# Shaping a nanobody against prefoldin subunit 2

A lone histidine sits among the glutamates and leucines of a helical stretch of fungal prefoldin subunit 2 (Fungi incertae sedis). This stretch, another helix and a nearby strand form the site considered here. The binder is a 119-residue nanobody whose starting form has no reliably predicted placement on the target. Every structure and outcome below comes from calculation, not experiment.

Target sequence: MSSSSGSTSKAAAASSARPSDQELTQTYNTMKSELSQLAQKIGELETEADEHTLVIDTLTPLDPDRKCFRLVGGVLVERTVKEVLPALKTNQEGIKTVTLQLVQKYKSKEDEFNAFQRKYNIQVRQ

Starting nanobody: QVQLQESGGGLVQAGGSLRLSCAASGSISSFSTVGWYRQAPGKLRELVAAIYRGGTTWYADSVKGRFTISRDNAKNTVYLQMNSLKAEDTAVYYCNAYRLSGDGFYDYWGQGTQVTVSS

Computed backbone of the complex, before any changes:
């Protein structure tokens, strides 16, 4: 699983006393930015999964021996539908798996953000 | 067209590390997915790790925590850092990249690089 933020020693310091308004604002903006980045990654993966679905649905009813283009070792090599569909399906399954993991991470971070706002009575003004 | 060339394979003792490289002759930032597959003798080729557009990664359960995929768009190169290698990691490793387009699919494969893990 790729990257998590470095969120180690500063969290412990925050639990001992009420942080300054500047520290609270900084933490708020960091958490909000993390949620936004997760949402963007989820959206990108959902789009990529949809692209796979479109291609898979297009190829599935075709003759399994129908050719698709593929370059191997600098030689143009035609591949058939039956050769490419399994790889596309495997990668789509991978994308969907990672998307679900990110959705779970988003929900956990959202709960953490909401708890932070309640703990310090954070109010957002325009 | 894009050509892919793997390097960095070889013989390594169990517990050791290797870093595989996959150099592309064109921009890798345009691909939908770039990944590493492996094939051991008598086994089906399996996806080991992938990087999707946007940089999110995926790993097979058998390599999670030990392997790390990364890319360097400026060098058009994809890497697989393999740590804590085991005998069962012995295989030919292939780099793959693909782009989905219209009613078709274009993908590129390297020639493969052998990784052998000895006890």
């Amino acid at each position: 699983m790729s990257s998590s933020s470095g969120s180690t020693s500063k969290a412990a310091a925050a639990s001992s006393a009420r942080p300054s308004d500047q520290e609270l604002t900084q933490t708020y903006n960091t958490m909000k930015s993390e949620l936004s980045q997760l949402a963007q990654k989820i959206g990108e993966l959902e789009t990529e999964a949809d692209e796979h679905t479109l291609v898979i649905d297009t190829l599935t009813p075709l003759d399994p021996d129908r050719k698709c283009f593929r370059l191997v070792g600098g030689v143009l090599v035609e591949r058939t539908v039956k050769e490419v569909l399994p790889a596309l399906k495997t990668n789509q399954e991978g994308i969907k798996t990672v998307t679900l993991q990110l959705v779970q991470k988003y929900k956990s971070k959202e709960d953490e953000f909401n708890a932070f706002q309640r703990k310090y009575n954070i109010q957002v003004r325009q | 067209q894009v050509q892919l060339q793997e390097s960095g394979g070889g013989l390594v003792q169990a517990g050791g590390s290797l870093r595989l490289s996959c150099a592309a002759s064109g921009s890798i930032s345009s691909f939908s997915t770039v990944g590493w597959y492996r094939q051991a003798p008598g086994k089906l080729r399996e996806l080991v790790a992938a990087i999707y557009r946007g940089g999110t990664t995926w790993y097979a359960d058998s390599v999670k925590g030990r392997f790390t995929i990364s890319r360097d768009n400026a060098k058009n190169t994809v890497y697989l850092q393999m740590n804590s290698l085991k005998a069962e990691d012995t295989a030919v490793y292939y780099c793959n990249a693909y782009r989905l387009s219209g009613d078709g699919f274009y993908d590129y494969w390297g020639q493969g690089t052998q990784v052998t893990v000895s006890s």

Numbering is sequential along each chain, without an antibody scheme. All substitutions are in the nanobody's recognition loops, CDR1 to CDR3. Each mutant is made from and compared with the running best, initially the starting design.

## p.Arg53Pro and p.Asp107Asn

This mutant ranks worse. It removes a positive charge from CDR2 and a negative one from CDR3. Neither it nor the start docks convincingly, so contacts cannot explain the difference.

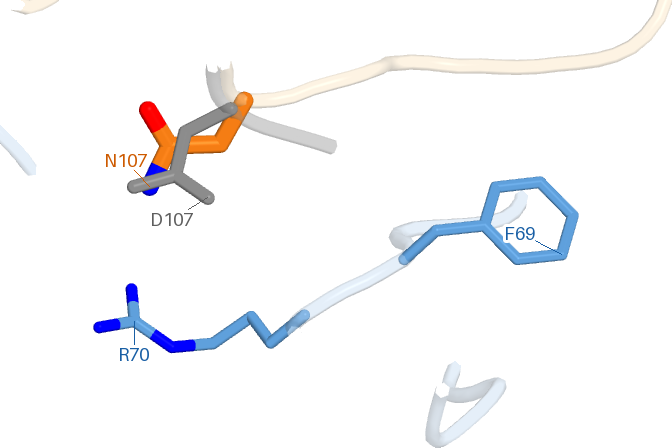
With the old binder overlaid on the new pose, p.Asp107Asn appears near target Phe69 and Arg70 (old side chain gray, new orange, target blue). These views use one predicted model apiece and draw its polar contacts as dashes; the text follows the consensus of the predictions, so the two can differ.

## p.Tyr52Lys and p.Tyr108Phe

The pair comes out behind in the prediction. A CDR2 aromatic ring becomes a flexible, charged chain, and a CDR3 tyrosine loses its hydroxyl. Placement remains uncertain.

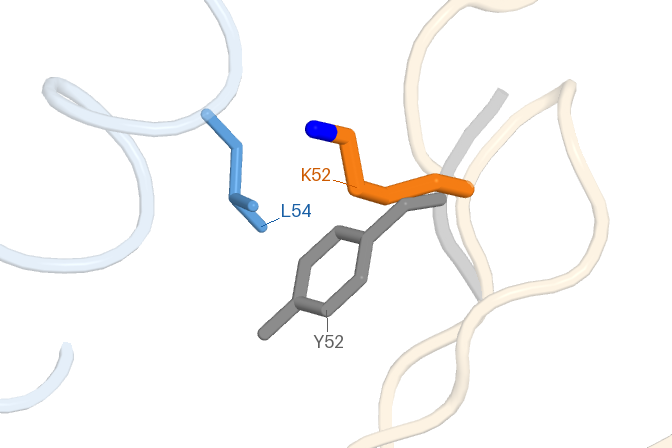
Substitution p.Tyr52Lys near target Leu54, with the old binder overlaid on the new pose.

## p.Gly104Leu and p.Phe105Trp

These substitutions are predicted to be tolerated, ranking about level with the start. Both add hydrophobic bulk to CDR3 without settling the binder's position, and neither is kept.

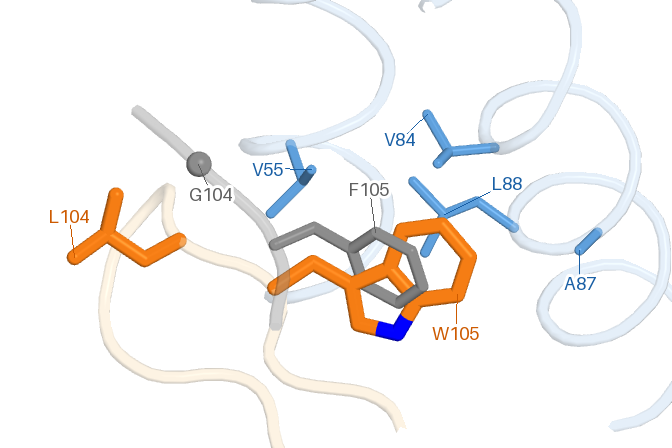
Substitutions p.Gly104Leu and p.Phe105Trp with target Val55, Val84, Ala87 and Leu88.

## p.Asp103Asn and p.Tyr106Ser

This combination is predicted to be damaging. CDR3 gives up a charge and an aromatic ring, with no dependable interface to show which matters.

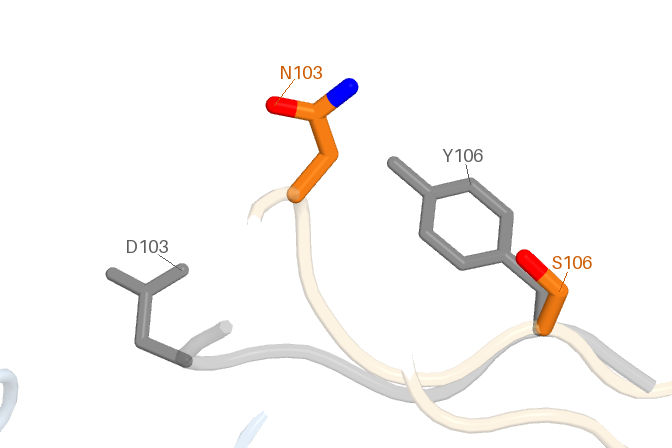
Substitutions p.Asp103Asn and p.Tyr106Ser, the old binder overlaid on the new pose, with no target residue close enough to draw.

## p.Arg53Lys and p.Gly54Met

The mutant ranks below the start. CDR2 keeps its positive charge but trades a flexible glycine for a long hydrophobic side chain. Docking is still unresolved.

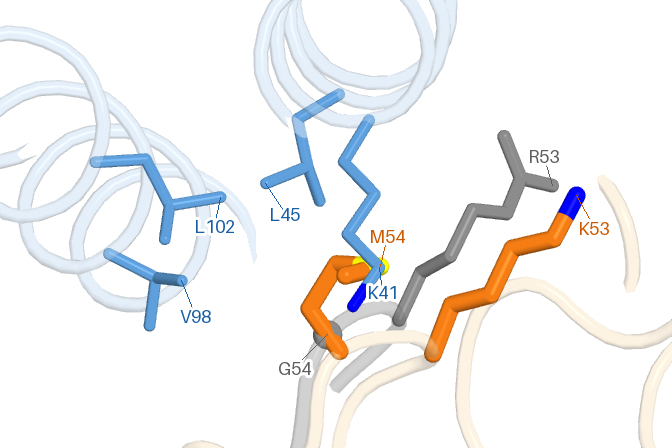
Substitutions p.Arg53Lys and p.Gly54Met with target Lys41, Leu45, Val98 and Leu102, the old binder overlaid on the new pose.

## p.Thr33Phe and p.Asp107Thr

The prediction puts this pair behind. A small polar CDR1 residue becomes a large ring and CDR3 loses an acid, again without a credible binding mode.

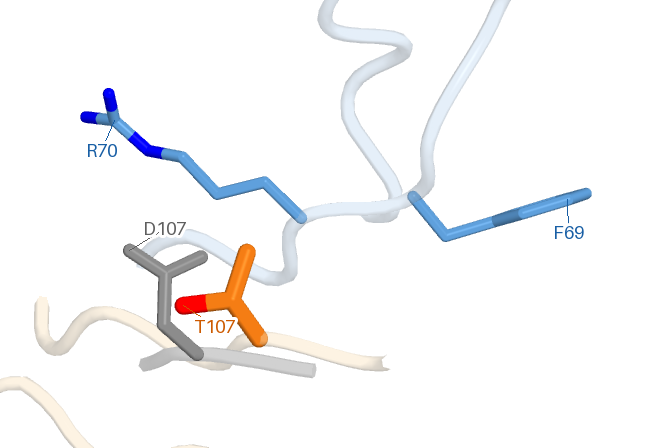
Substitution p.Asp107Thr beside target Phe69 and Arg70.

## p.Asp107Gln and p.Tyr108Leu

This mutant also ranks worse. Adjacent CDR3 positions become a neutral amide and an aliphatic side chain, but no trustworthy contacts emerge.

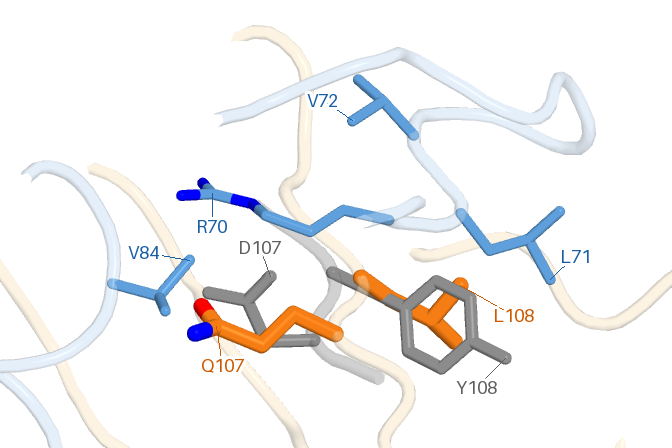
Substitutions p.Asp107Gln and p.Tyr108Leu with target Arg70, Leu71, Val72 and Val84.

## p.Tyr98Val and p.Asp107Glu

Together these are predicted to be damaging. In CDR3, a ring gives way to a short branched side chain and the acid lengthens. The cause is unclear, and the start remains the running best.

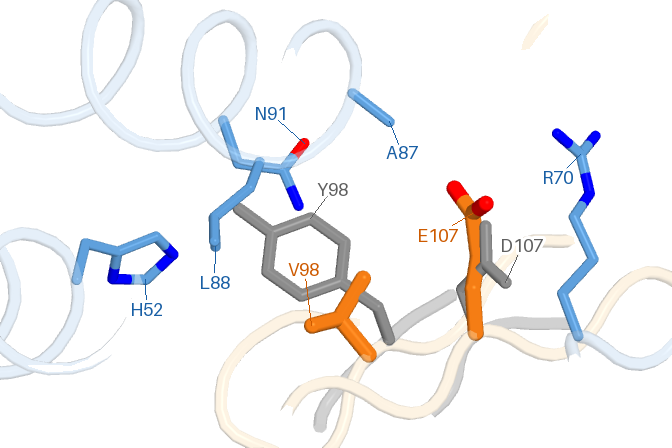
Substitutions p.Tyr98Val and p.Asp107Glu with target His52, Arg70, Ala87, Leu88 and Asn91.

## p.Tyr59Ser and p.Tyr108Val

This mutant comes out far ahead in the prediction and becomes the running best. The nanobody now adopts a defined position. Its Val108, in CDR3, rests against Leu71 on the target's strand, a natural pairing of aliphatic side chains. Its Ser59, in CDR2, makes no consistent target contact. Removing either bulky tyrosine might help the loops fit, but their contributions cannot be separated.

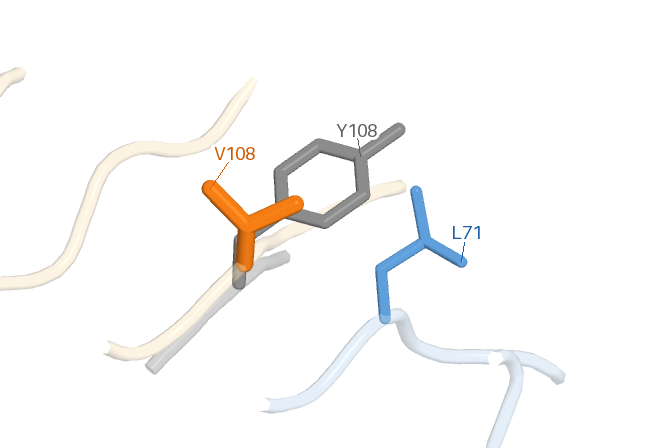
Substitution p.Tyr108Val beside target Leu71.

## p.Asp103Gly and p.Asp107Ser

The pair ranks worse and is discarded. In the running best, binder Asp103 grazes target Val55 and Thr58, while binder Asp107 lies against target Arg70 in a salt bridge. Without these CDR3 acids, placement becomes uncertain again. Losing the charge pair is a plausible cause, although glycine could also loosen the loop.

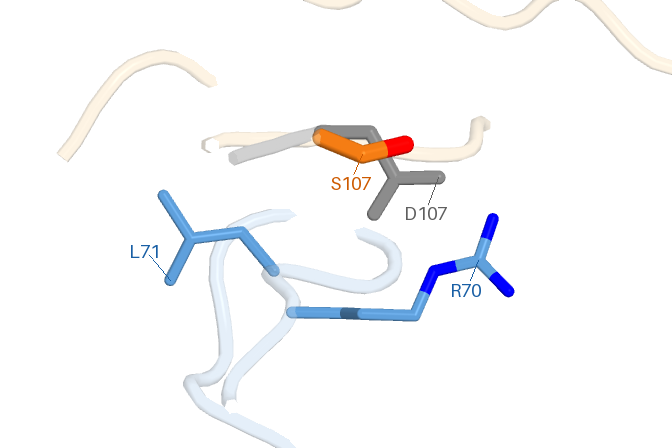
Substitution p.Asp107Ser near target Arg70 and Leu71, with the mutant overlaid on the earlier pose.

## p.Thr56Val and p.Tyr98Phe

These substitutions are predicted to be advantageous, and both are carried forward. Each removes a hydroxyl while keeping the side chain's general shape. In CDR2, Thr56 contacts target Leu45, whereas Val56 also reaches target Lys41, Val98 and Leu102. A methyl group probably suits this largely hydrophobic patch better than a hydroxyl.

In CDR3, Tyr98 hydrogen-bonds to target His52 and leans on it and Asn91. Phe98 gives up that bond and sits against target Leu88 and Asn91.

The surroundings adjust too. Binder Ser32 and Thr33 gain hydrogen bonds to target Glu48 and Asn91, respectively, replacing bonds from the binder's Arg53 backbone and Tyr37. Binder Tyr52 leaves target Leu45 and gains contact with Gly94. The benefit may lie in this whole rearrangement.

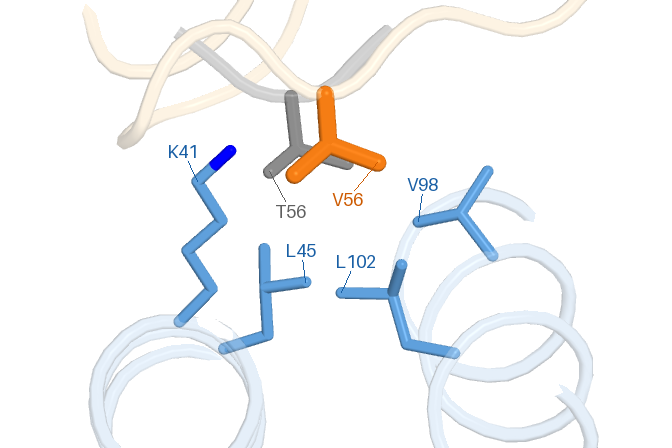
Substitution p.Thr56Val among target Lys41, Leu45, Val98 and Leu102.

## p.Tyr52Thr and p.Asp107Gly

This mutant ranks far worse. Binder Tyr52 had covered target Gly94, Ile95 and Val98, while binder Asp107 only brushed target Arg70. The mutant has no reliable placement. Glycine leaves room on a helix surface for a flat ring, and threonine is probably too short to fill it, though the CDR3 substitution may contribute.

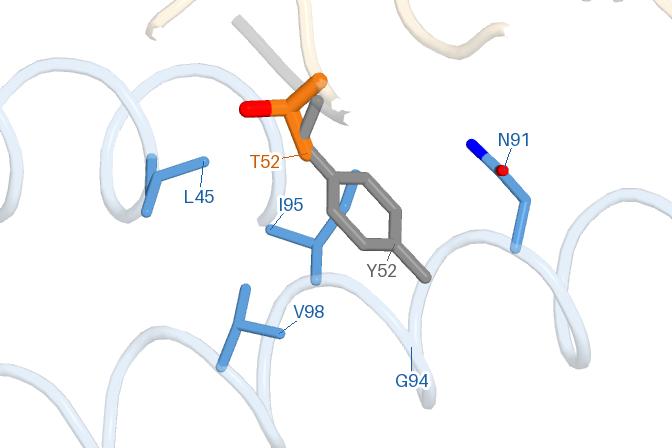
Substitution p.Tyr52Thr near target Leu45, Asn91, Gly94, Ile95 and Val98, with the mutant overlaid on the earlier pose.

## p.Tyr52Ile and p.Thr57Leu

The pair falls far behind in the prediction. Binder Thr57 had only marginal contact with target Val98, so losing the Tyr52 ring over target Gly94, Ile95 and Val98 is the likelier reason that defined docking disappears. Hydrophobicity alone seems insufficient at this CDR2 position.

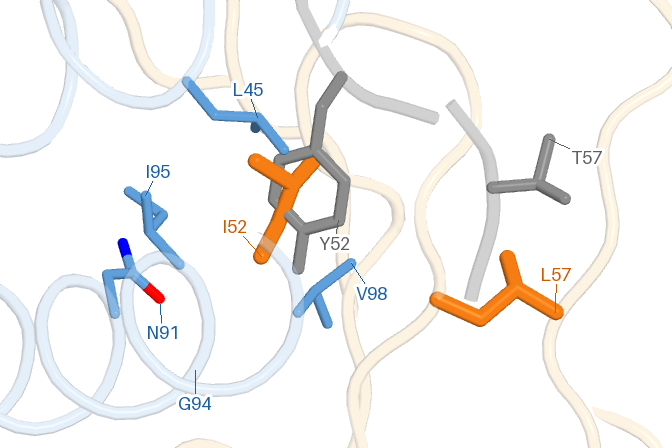
Substitutions p.Tyr52Ile and p.Thr57Leu with target Leu45, Asn91, Gly94, Ile95 and Val98.

## p.Gly54His and p.Gly102Met

This mutant ranks better and becomes the running best. In CDR2, Gly54 scarcely reaches target Lys41 and Glu44. His54 lies along the lysine and hydrogen-bonds to the glutamate, as its polar ring is well suited to do, while binder Val56 loses its Lys41 contact. In CDR3, Gly102 skims target Val55, but Met102 has no persistent partner. The histidine offers the more visible explanation, without being tested alone.

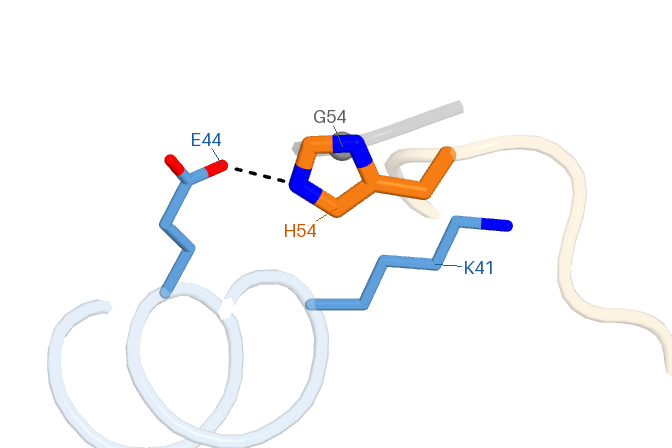
Substitution p.Gly54His beside target Lys41 and Glu44.

## p.His54Gly and p.Trp58Ala

These CDR2 substitutions are predicted to be tolerated, leaving the ranking about unchanged, and are not adopted. Restoring glycine removes the bond to target Glu44 and leaves only a faint touch on Lys41. Binder Trp58 brushes target Thr97, Val98 and Gln101, and alanine still brushes Val98. Either both large side chains are dispensable or the effects offset each other, which cautions against crediting His54 for the preceding gain.

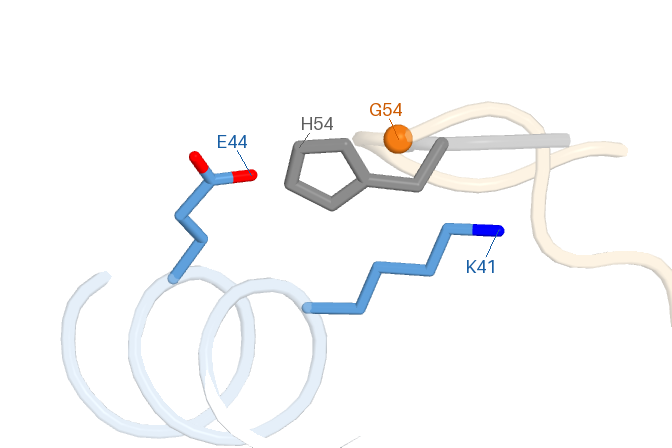
Substitution p.His54Gly beside target Lys41 and Glu44.

## p.Trp58Gln and p.Phe105Asp

The combination is predicted to be damaging. Binder Gln58 stays peripheral like the tryptophan, grazing target Gly94, Thr97 and Val98. In CDR3, Phe105 had nestled against target Val84, Ala87 and Leu88, whereas Asp105 forms a salt bridge with target Arg70. Binder Tyr106 moves onto target Val84 and Leu88, and binder Leu100 loses Leu88. The new charge pair apparently does not repay the disturbed hydrophobic packing.

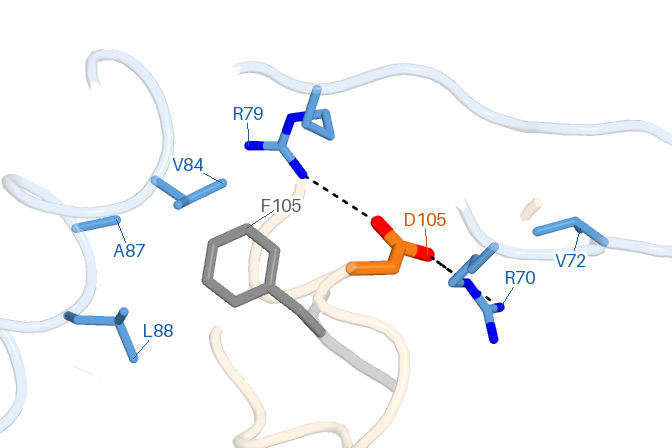
Substitution p.Phe105Asp with target Arg70, Val72, Arg79, Val84, Ala87 and Leu88.

## p.Tyr52Trp and p.Asp107Ile

This mutant comes out far behind in the prediction. Binder Asp107 had only lightly touched target Ala87, while binder Tyr52 lay across target Gly94, Ile95 and Val98. Reliable docking is lost. Tryptophan is aromatic but may be too large, suggesting that this spot needs a particular shape. The lost acid remains an alternative explanation.

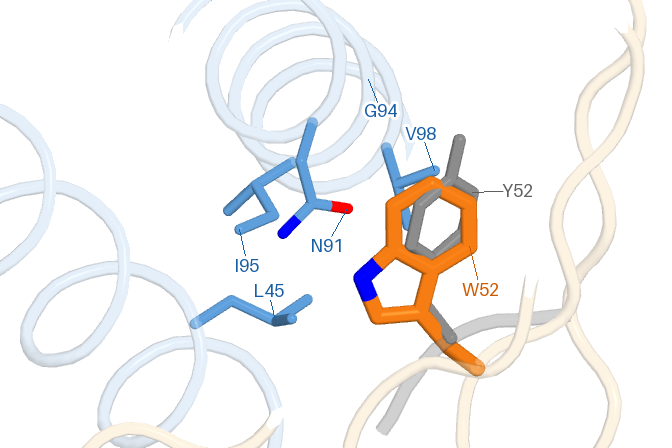
Substitution p.Tyr52Trp with target Leu45, Asn91, Gly94, Ile95 and Val98.

## p.Arg53Asn and p.Arg99Asp

The pair ranks far worse. In CDR2, Arg53 had formed a salt bridge with target Glu48, while Arg99 in CDR3 had no lasting target contact. The mutant's position is unresolved. Short, neutral asparagine cannot reproduce the bridge, and reversing the other charge may further disfavor approach to this acidic helix.

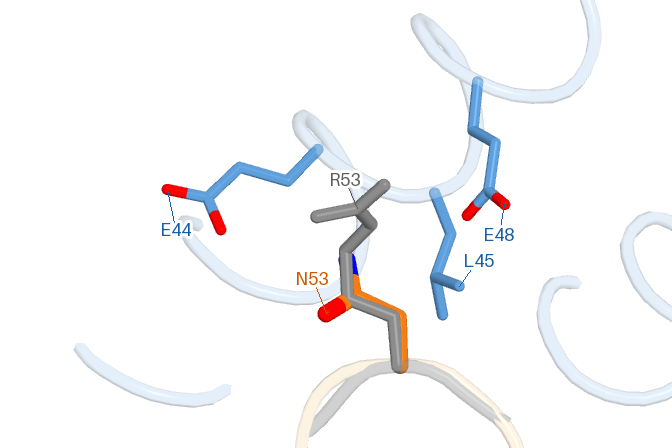
Substitution p.Arg53Asn near target Glu44, Leu45 and Glu48, with the mutant overlaid on the earlier pose.

## The best design and what the target favors

The overall best carries p.Gly54His, p.Thr56Val, p.Tyr59Ser, p.Tyr98Phe, p.Gly102Met and p.Tyr108Val. It ranks far better than the start, although its predicted interface is only moderately confident.

Best nanobody: QVQLQESGGGLVQAGGSLRLSCAASGSISSFSTVGWYRQAPGKLRELVAAIYRHGVTWSADSVKGRFTISRDNAKNTVYLQMNSLKAEDTAVYYCNAFRLSMDGFYDVWGQGTQVTVSS

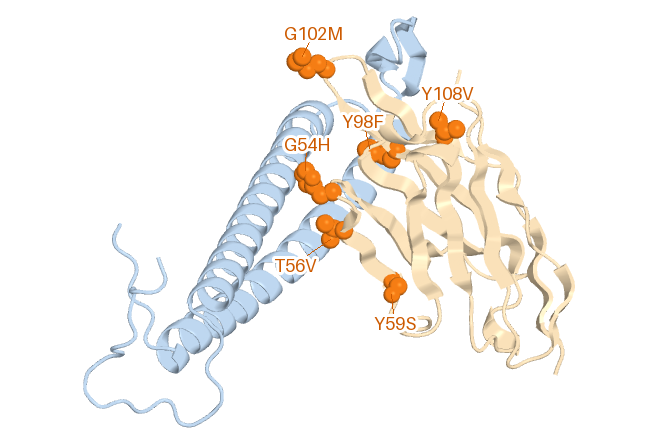
The whole complex, with the target pale blue, the binder pale orange and side chains that differ from the start as orange spheres.

The predictions favor a hydrophobic center. In CDR2, binder Tyr52 covers target Gly94, Ile95 and Val98, and a small nonpolar Val56 meets target Val98 and Leu102. In CDR3, Phe98, Leu100 and Phe105 surround target Leu88. The first two also meet the target's lone histidine, His52, while Phe105 extends over target Val84 and Ala87. Binder Tyr106 rests on target Val72.

The polar positions call for matching partners: positive Arg53 and the small hydrogen-bonding Ser32 for target Glu48, and Thr33 for target Asn91. Binder His54 pairs with target Glu44 but may be optional. Smaller residues at binder positions 59 and 108 are favored together, though neither is a notable contact in the final model.

The predictions argue against replacing binder Tyr52 or Arg53, or putting an acid in place of Phe105. Every mutant that replaces binder Asp107 also falls behind, despite that residue's shifting contacts. Because all substitutions come in pairs, these preferences for individual positions remain inferences.